Scientist: The starting design is a 63-residue minibinder against a gammaproteobacterial ferredoxin–NADP(+) reductase.

Target: MTKKEFILILQDSRQIAPAVKHFTFHREDGEACSFIPGQFITLHIPTPEKVLRRSYSIANSTHEASDKIEFAASYVPEGTASDLLFTMQVGDKVTATGPFGRLVLRDEQPNRYIFVATGTGITPYRTMLSELAHRFKQHPCFKVVLLFGVRKPEDLLYRDEFTRFAQKNPWFEFRAYYSRIKLEQRLPYEYEGRVLNAFNEIEPNPKQDIVYLCGNPNMVDEVFSLLINTHSFPSEMVRREKYISSN

Starting binder: LDFFDPSDFYPVYKPSKNPNEEKVVFYPKDGDDDDVYYYFYKPKGADIFSDDLYFVFRNDADD

The two are predicted to dock like this:
Amino acid sequence: MTKKEFILILQDSRQIAPAVKHFTFHREDGEACSFIPGQFITLHIPTPEKVLRRSYSIANSTHEASDKIEFAASYVPEGTASDLLFTMQVGDKVTATGPFGRLVLRDEQPNRYIFVATGTGITPYRTMLSELAHRFKQHPCFKVVLLFGVRKPEDLLYRDEFTRFAQKNPWFEFRAYYSRIKLEQRLPYEYEGRVLNAFNEIEPNPKQDIVYLCGNPNMVDEVFSLLINTHSFPSEMVRREKYISSN
Amino acid sequence: LDFFDPSDFYPVYKPSKNPNEEKVVFYPKDGDDDDVYYYFYKPKGADIFSDDLYFVFRNDADD
Repeated sequence: MTKKEFILILQDSRQIAPAVKHFTFHREDGEACSFIPGQFITLHIPTPEKVLRRSYSIANSTHEASDKIEFAASYVPEGTASDLLFTMQVGDKVTATGPFGRLVLRDEQPNRYIFVATGTGITPYRTMLSELAHRFKQHPCFKVVLLFGVRKPEDLLYRDEFTRFAQKNPWFEFRAYYSRIKLEQRLPYEYEGRVLNAFNEIEPNPKQDIVYLCGNPNMVDEVFSLLINTHSFPSEMVRREKYISSN
Repeated sequence: LDFFDPSDFYPVYKPSKNPNEEKVVFYPKDGDDDDVYYYFYKPKGADIFSDDLYFVFRNDADD
């Protein structure tokens, strides 16, 4: 309970979009990295004036026994945490706490999961894919729709992973929504507009669906309001997590 | 409690703009007052162990 700080050692980083890197860490103490899919960790970042605390959703592609913690982070000009992360070298250290969070798969299996993300809010859903595949193998009685909103196609995170997963798993549908581009030619998973526009075609059903919302606060609030006020969802069937920035 | 870290912080319960919810803010023990790094909302009457919490946290991301 009291001994929850641990040291992460940077093992790898890679750019996955123009302003987004994927980071891989291991613990300095060599312990296994335990988490539930959808949880986040908090970095403790020293500055001359104070310790800043910044949280990142765990992005590992599987939750099974792992010696690594992964997350994605956006670069923000004058952002202290992103400046640190984007300048870290392999072997550099950062203090963390966690895991935390409630954006997790519940024990009950709905008829359909609807996952809605913007930006790095996709990372909880990346951690859930292996568990969803396991659940489907045990009880093949549900569907998944993953709705991912970004500004432009180059901002789409983990595209090949989600499209390949959808190709292999007919019960899983992936849709990408681009808010700042008009598409002349579209792949089958590509859509124009904000991710909220998905609900013009996909009819949410409060008796069959559980909805997960993660990312930009405006997206989360707008979709939550739509589901509660227009589609009569009970609030417990709409799970949420919001990311806020310095500005 | 495996979903948040209560031992080095103390919760402050605040009203929410939504009257059916209550905001819970964790303040660090040492009083770092301008870096509120996460909080959650809970249904009124629910405790902090409820499955119906939702978190808001800062990651310096511009999504």

How does it sit?

Colleague: The structures and binding outcomes here are all computer predictions, not measurements. The binder's fourth strand pairs with the target's backbone at K242 and I244. Binder F38, once swapped in, and its neighbours will come up as we go; to begin with, its Y38, F55 and F57 gather around target F40, while acidic side chains meet target lysines and arginines.

Scientist: The first trial combines N20D, Y38F, L53M and F57T. Binder N20 has no lasting contact, Y38 touches target F40 and F100, L53 target R102, and F57 target F40, S55, E241 and Y243. Is the predicted effect on affinity positive, negative or null?

Colleague: Positive, so this becomes the parent, the best design so far. F38 and M53 keep the same partners. T57 retains the backbone pairing but loses target E241 and Y243. Elsewhere, binder F9 reaches target F100. No single swap can take the credit.

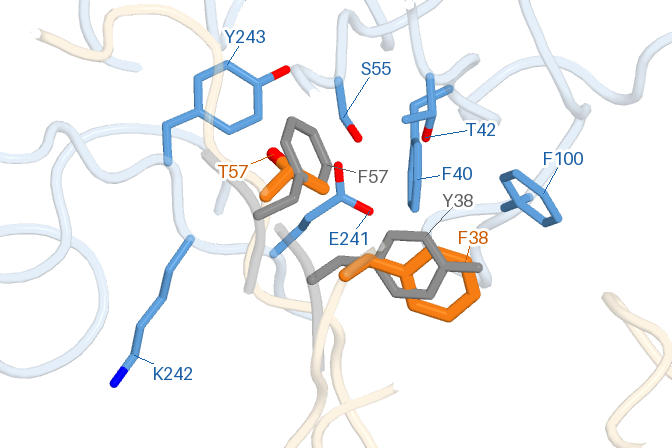
F57T and Y38F near target F40, F100 and Y243, with old side chains gray, new ones orange and target residues blue. The close-ups each come from a single predicted structure, whose polar contacts are dashed; the description keeps to bonds found in a majority of the models.

Scientist: Binder V56 rests against target K242 and I244. Is V56F likely to reinforce the interaction?

Colleague: No, likely to undermine it badly, and no reliable placement emerges. A bulky ring may not fit beside the paired strands.

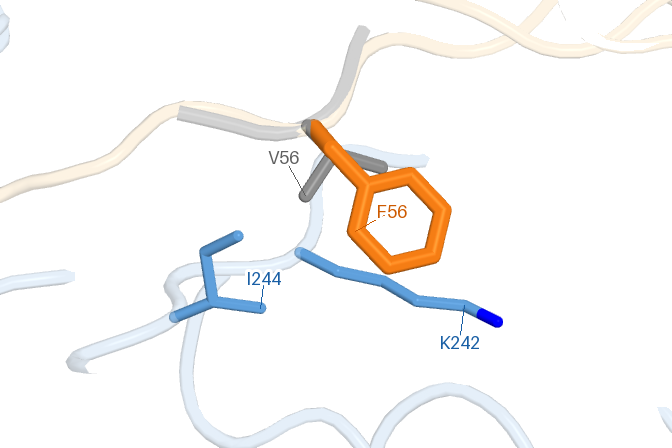
V56F beside target K242 and I244.

Scientist: Now D8E, F55I, R58G and A61G. Binder D8 forms a salt bridge with target K4, F55 touches target F40, G101, R102 and E241, R58 target R54, and A61 target S245. Weaker or stronger predicted binding?

Colleague: Much weaker, with the binding position uncertain. Losing the ring and putting flexible glycine into the pairing strand are both plausible causes.

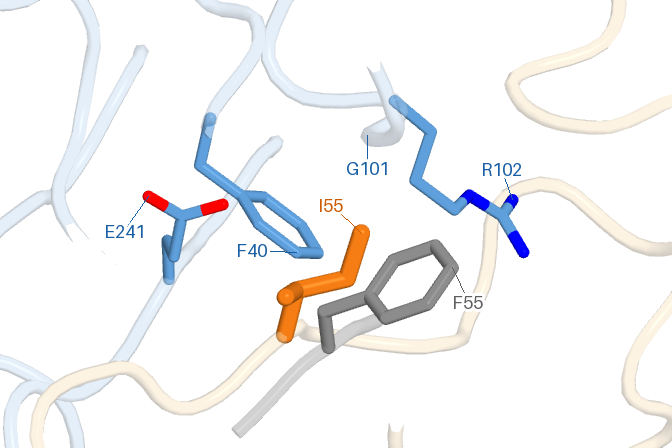
F55I among target F40, G101, R102 and E241.

Scientist: Binder Y37 lies across target T42, H44, R53, T97 and F100, hydrogen bonding to H44 and T97. Tighter or looser after Y37Q?

Colleague: Looser, in the prediction. Glutamine keeps target T42, R53 and the bond to T97, but loses H44 and F100. The broad ring probably covers this patch better.

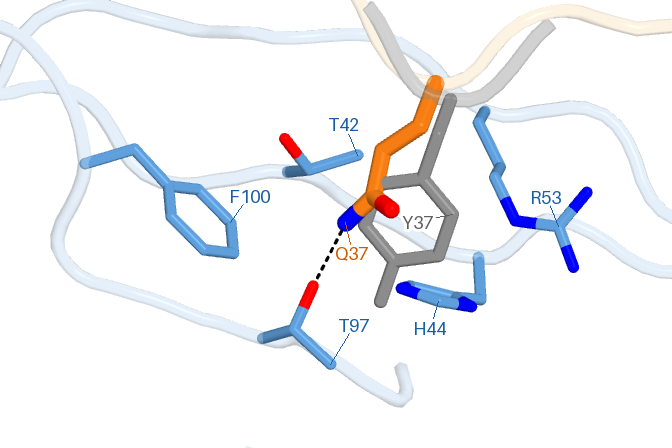
Y37Q with target T42, H44, R53, T97 and F100.

Scientist: The binder's own F40, in its third strand, makes no consistent target contact. Does F40L make a better predicted binder?

Colleague: Yes, far better, and it is the new parent. Leucine makes no consistent contact either. Binder D35 gains a backbone hydrogen bond to target R53, while Y37 loses its hydrogen bonds. The contacts don't explain so large a gain; the binder's own fold may settle differently.

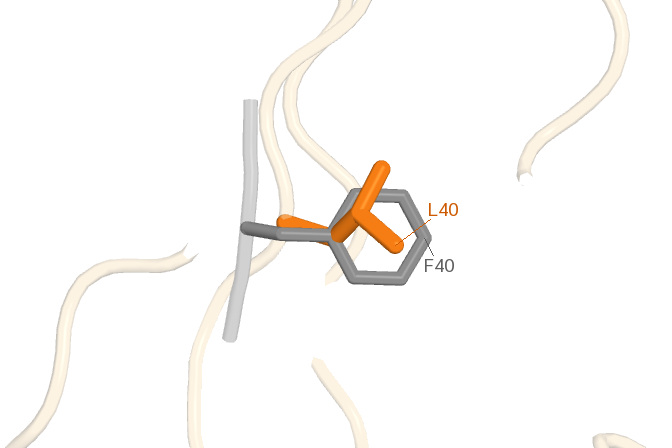
F40L, with no target residue near enough to draw.

Scientist: Next come D2P, D8M, K17S and T57F. Binder D2 grazes target M1, D8 hydrogen bonds to target K3's backbone, K17 has no regular partner, and T57 touches target F40 and S55. What is the expected effect on affinity?

Colleague: Positive, and these swaps carry forward. M8 lies against target K3 and F100, the restored F57 regains target E241 and Y243, and binder F3 gains a backbone bond with target G101. Extra nonpolar contact may help, though position 57 has now changed in both directions within improved designs.

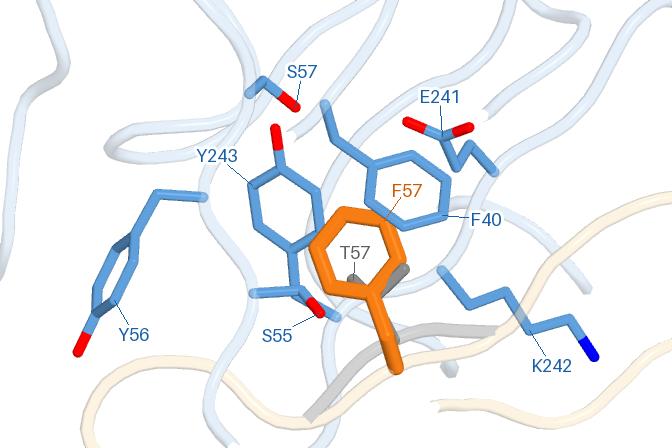
T57F near target F40, S55, E241 and Y243.

Scientist: Take Y37F, D51N, N59V and D60N. Binder Y37 covers target T42, H44, R53 and T97, and D51 forms salt bridges with target R102, R106 and R239. N59 touches target Y56 and Y243, and D60 hydrogen bonds to that Y56. Is the interaction likely reinforced?

Colleague: No, likely severely undermined, with no trustworthy arrangement. Removing D51's charge from an arginine cluster is one suspect among several.

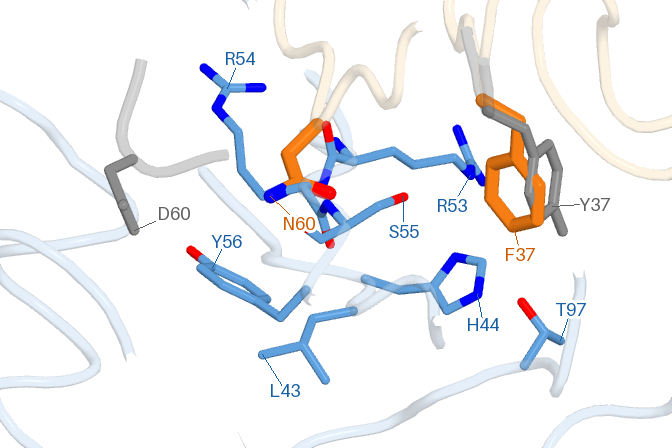
D60N and Y37F laid onto the parent's pose, near target H44, R53, Y56 and T97.

Scientist: What about F4E, D51E, F55K and A61E? Binder F4 touches target F100, D51 sits among those arginines, F55 meets target F40, G101 and R102, and A61 brushes target V76, I244 and S245. Weaker or stronger?

Colleague: Predicted to be far weaker, without a dependable docking position. Charges replacing the rings probably suit those surfaces poorly, and lysine would approach target R102's positive charge.

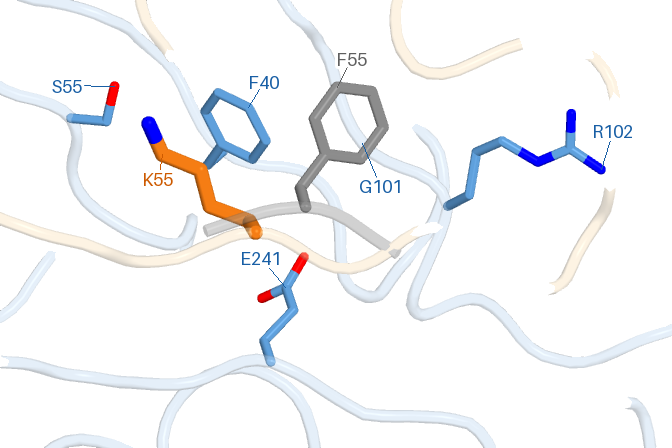
F55K near target F40, G101 and R102.

Scientist: Then P28V, D52Y, Y54F and A61G. Binder P28 touches target R53, D52 hydrogen bonds to target S235 and E236's backbone, Y54 lies along target R240 and K242, and A61 makes only glancing contact. Tighter or looser?

Colleague: Much looser, as modelled, and the complex is too uncertain to read. Tyrosine might disrupt D52's close polar fit, but that swap isn't isolated.

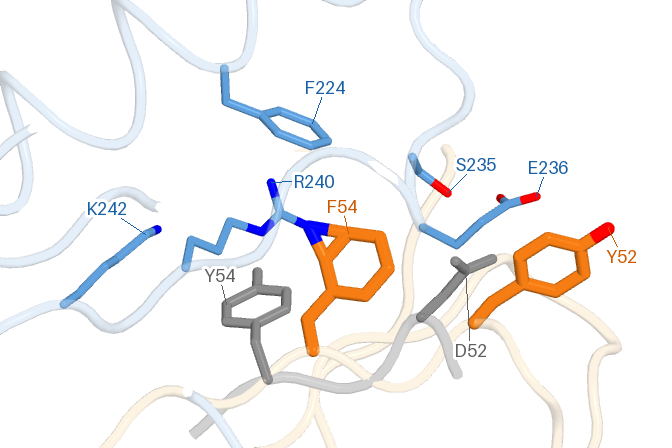
D52Y and Y54F near target S235, E236, R240 and K242.

Scientist: Consider D5S, R58Y, N59S and D62Y. Binder D5 touches target K3, R58 target I244 and the like-charged R54, and N59 target Y56 and Y243. D62 has no stable partner. A better binder?

Colleague: No, a worse one by prediction. Y58 adds target S245 and S246, and Y62 reaches target V76. However, S5 loses target K3, S59 no longer leans on target Y56's side, and binder F3 leaves target G101. Those losses may outweigh relieving the charge repulsion.

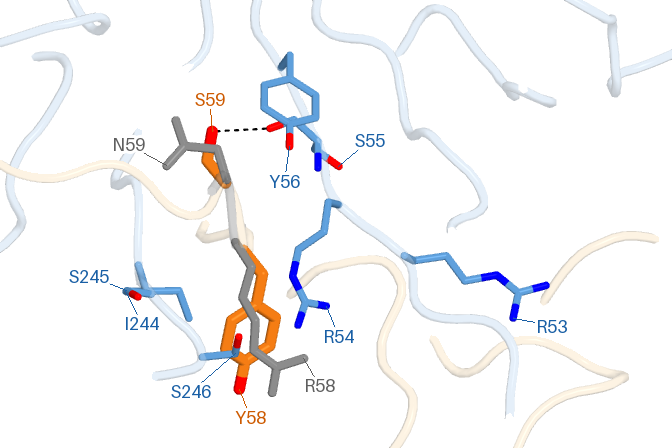
R58Y and N59S near target R54, S55, Y56 and I244.

Scientist: And D62H alone, at that unengaged loop position? Positive, negative or null for affinity?

Colleague: Null, as computed, so the parent stays. Histidine touches target V76 and makes a backbone hydrogen bond to target S246. Contacts at the tip of the chain apparently add little.

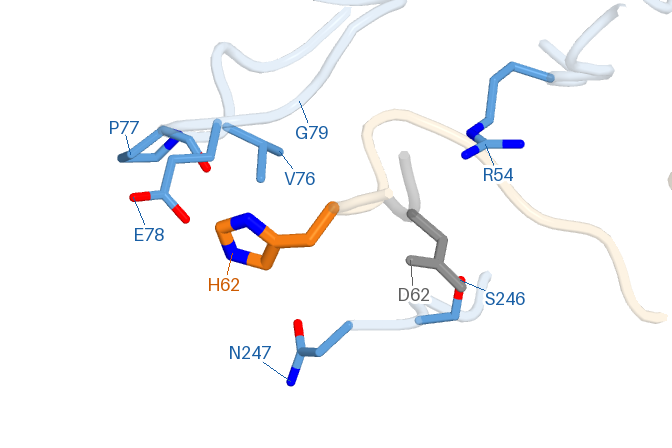
D62H near target V76 and S246.

Scientist: Binder V36, in a loop, just skims target R53. Is V36D likely to reinforce the interaction?

Colleague: No, it is likely left as is, and the swap isn't kept. Aspartate also only skims that arginine, although binder D35 gains a salt bridge with target K50. Position 36 seems too peripheral to matter much.

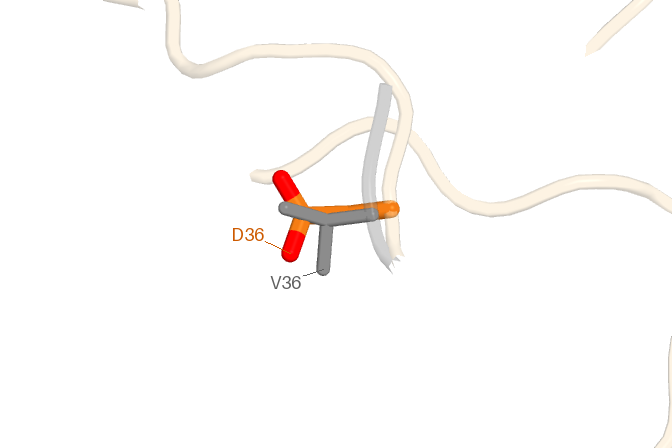
V36D, with no target residue close enough to show.

Scientist: Now D60N by itself. Binder D60 hydrogen bonds to target Y56 and touches target S74. Weaker or stronger?

Colleague: Neither, in the prediction, and the parent stands. Asparagine keeps the bond and adds one to target S74's backbone. The charge seems dispensable, which points to the other swaps in the earlier combination containing D60N.

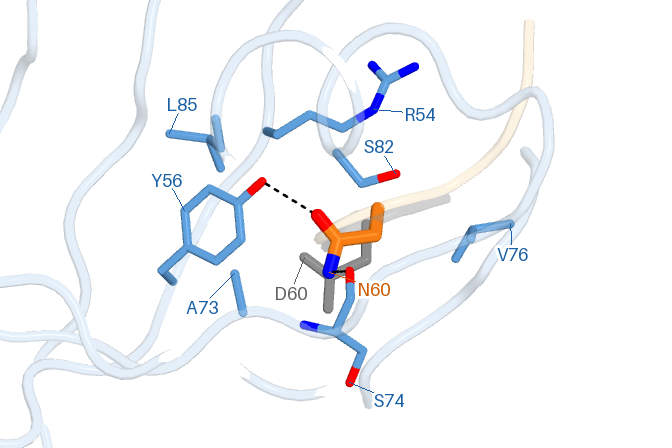
D60N near target Y56, S74 and S82.

Scientist: Take F38Y, F57Q, N59R and A61P. Binder F38 touches target F40 and F100, F57 target F40, S55, E241 and Y243, and N59 target Y56 and Y243. A61 is at the fringe. Tighter or looser?

Colleague: Far looser, by prediction. Y38 keeps its partners, Q57 adds hydrogen bonds to target S57 and E241, and R59 one to target T120. But binder F3 loses its bond with target G101, and binder F4 leaves target F100. The new bonds may not repay the cost of burying polar groups.

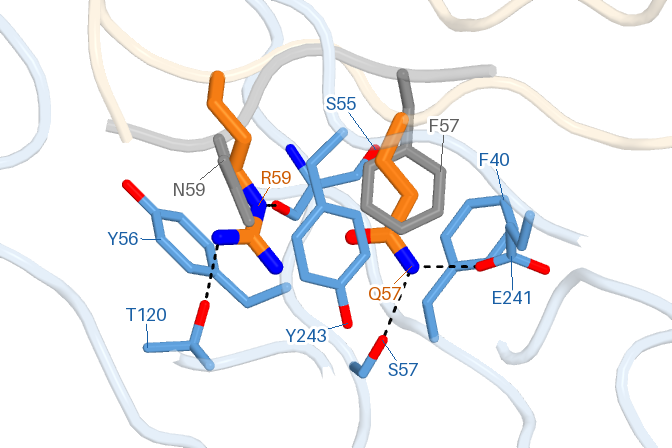
F57Q and N59R near target F40, S57, T120 and E241.

Scientist: Suppose F57Q, N59R and A61P come instead with K23E, whose lysine has no persistent target contact. Does that make a better binder than the parent?

Colleague: No, a worse one is predicted, though the drop is smaller. E23 stays unengaged and the same new hydrogen bonds form, while binder D51 loses its salt bridge with target R106. The shared swaps are the likely burden, with F38Y possibly adding to it before.

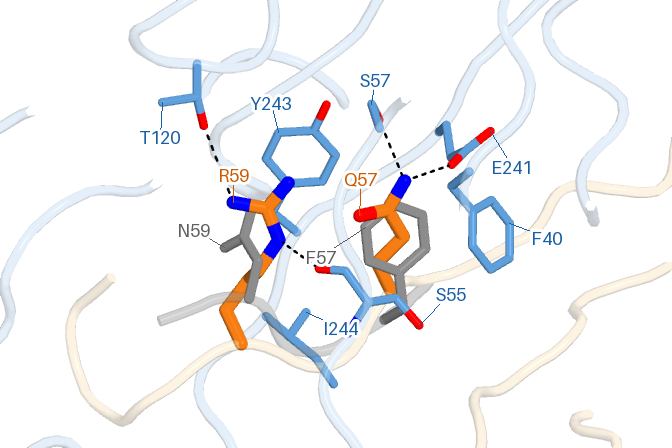
F57Q and N59R with target S57, T120, E241 and Y243.

Scientist: Which design is best overall?

Colleague: The parent from the sixth trial, predicted to bind far better than the start. It carries D2P, D8M, K17S, N20D, Y38F, F40L and L53M, with F57 restored.

Final binder: LPFFDPSMFYPVYKPSSNPDEEKVVFYPKDGDDDDVYFYLYKPKGADIFSDDMYFVFRNDADD

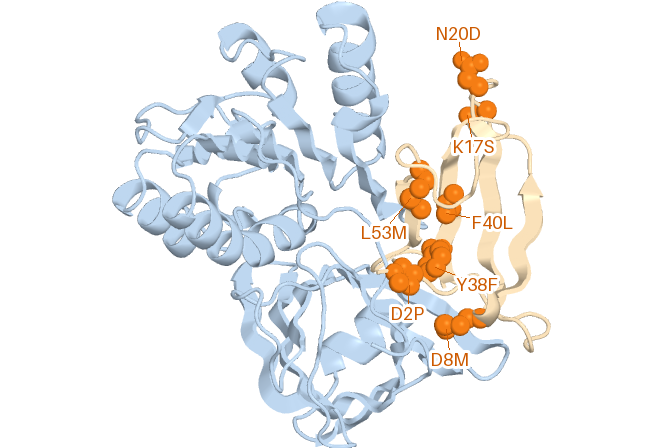
The final complex, with the target pale blue, the binder pale orange and side chains that differ from the start as orange spheres.

Scientist: So what does this target want?

Colleague: The predictions favor a binder strand paired with target K242 and I244, with compact V56 between aromatic F55 and F57, though threonine can serve at 57. They favor binder Y37 across target T42, H44 and R53, nonpolar side chains around target F40 and F100, and binder D51 among the target's arginines. Leucine beats phenylalanine at binder position 40, despite sitting off the interface.

They argue against bulk at binder position 56 and glutamine at 37. Combined swaps also suggest caution about replacing F55, D51 or N59, while the swaps tried alone at 36, 60 and 62 offer no predicted gain.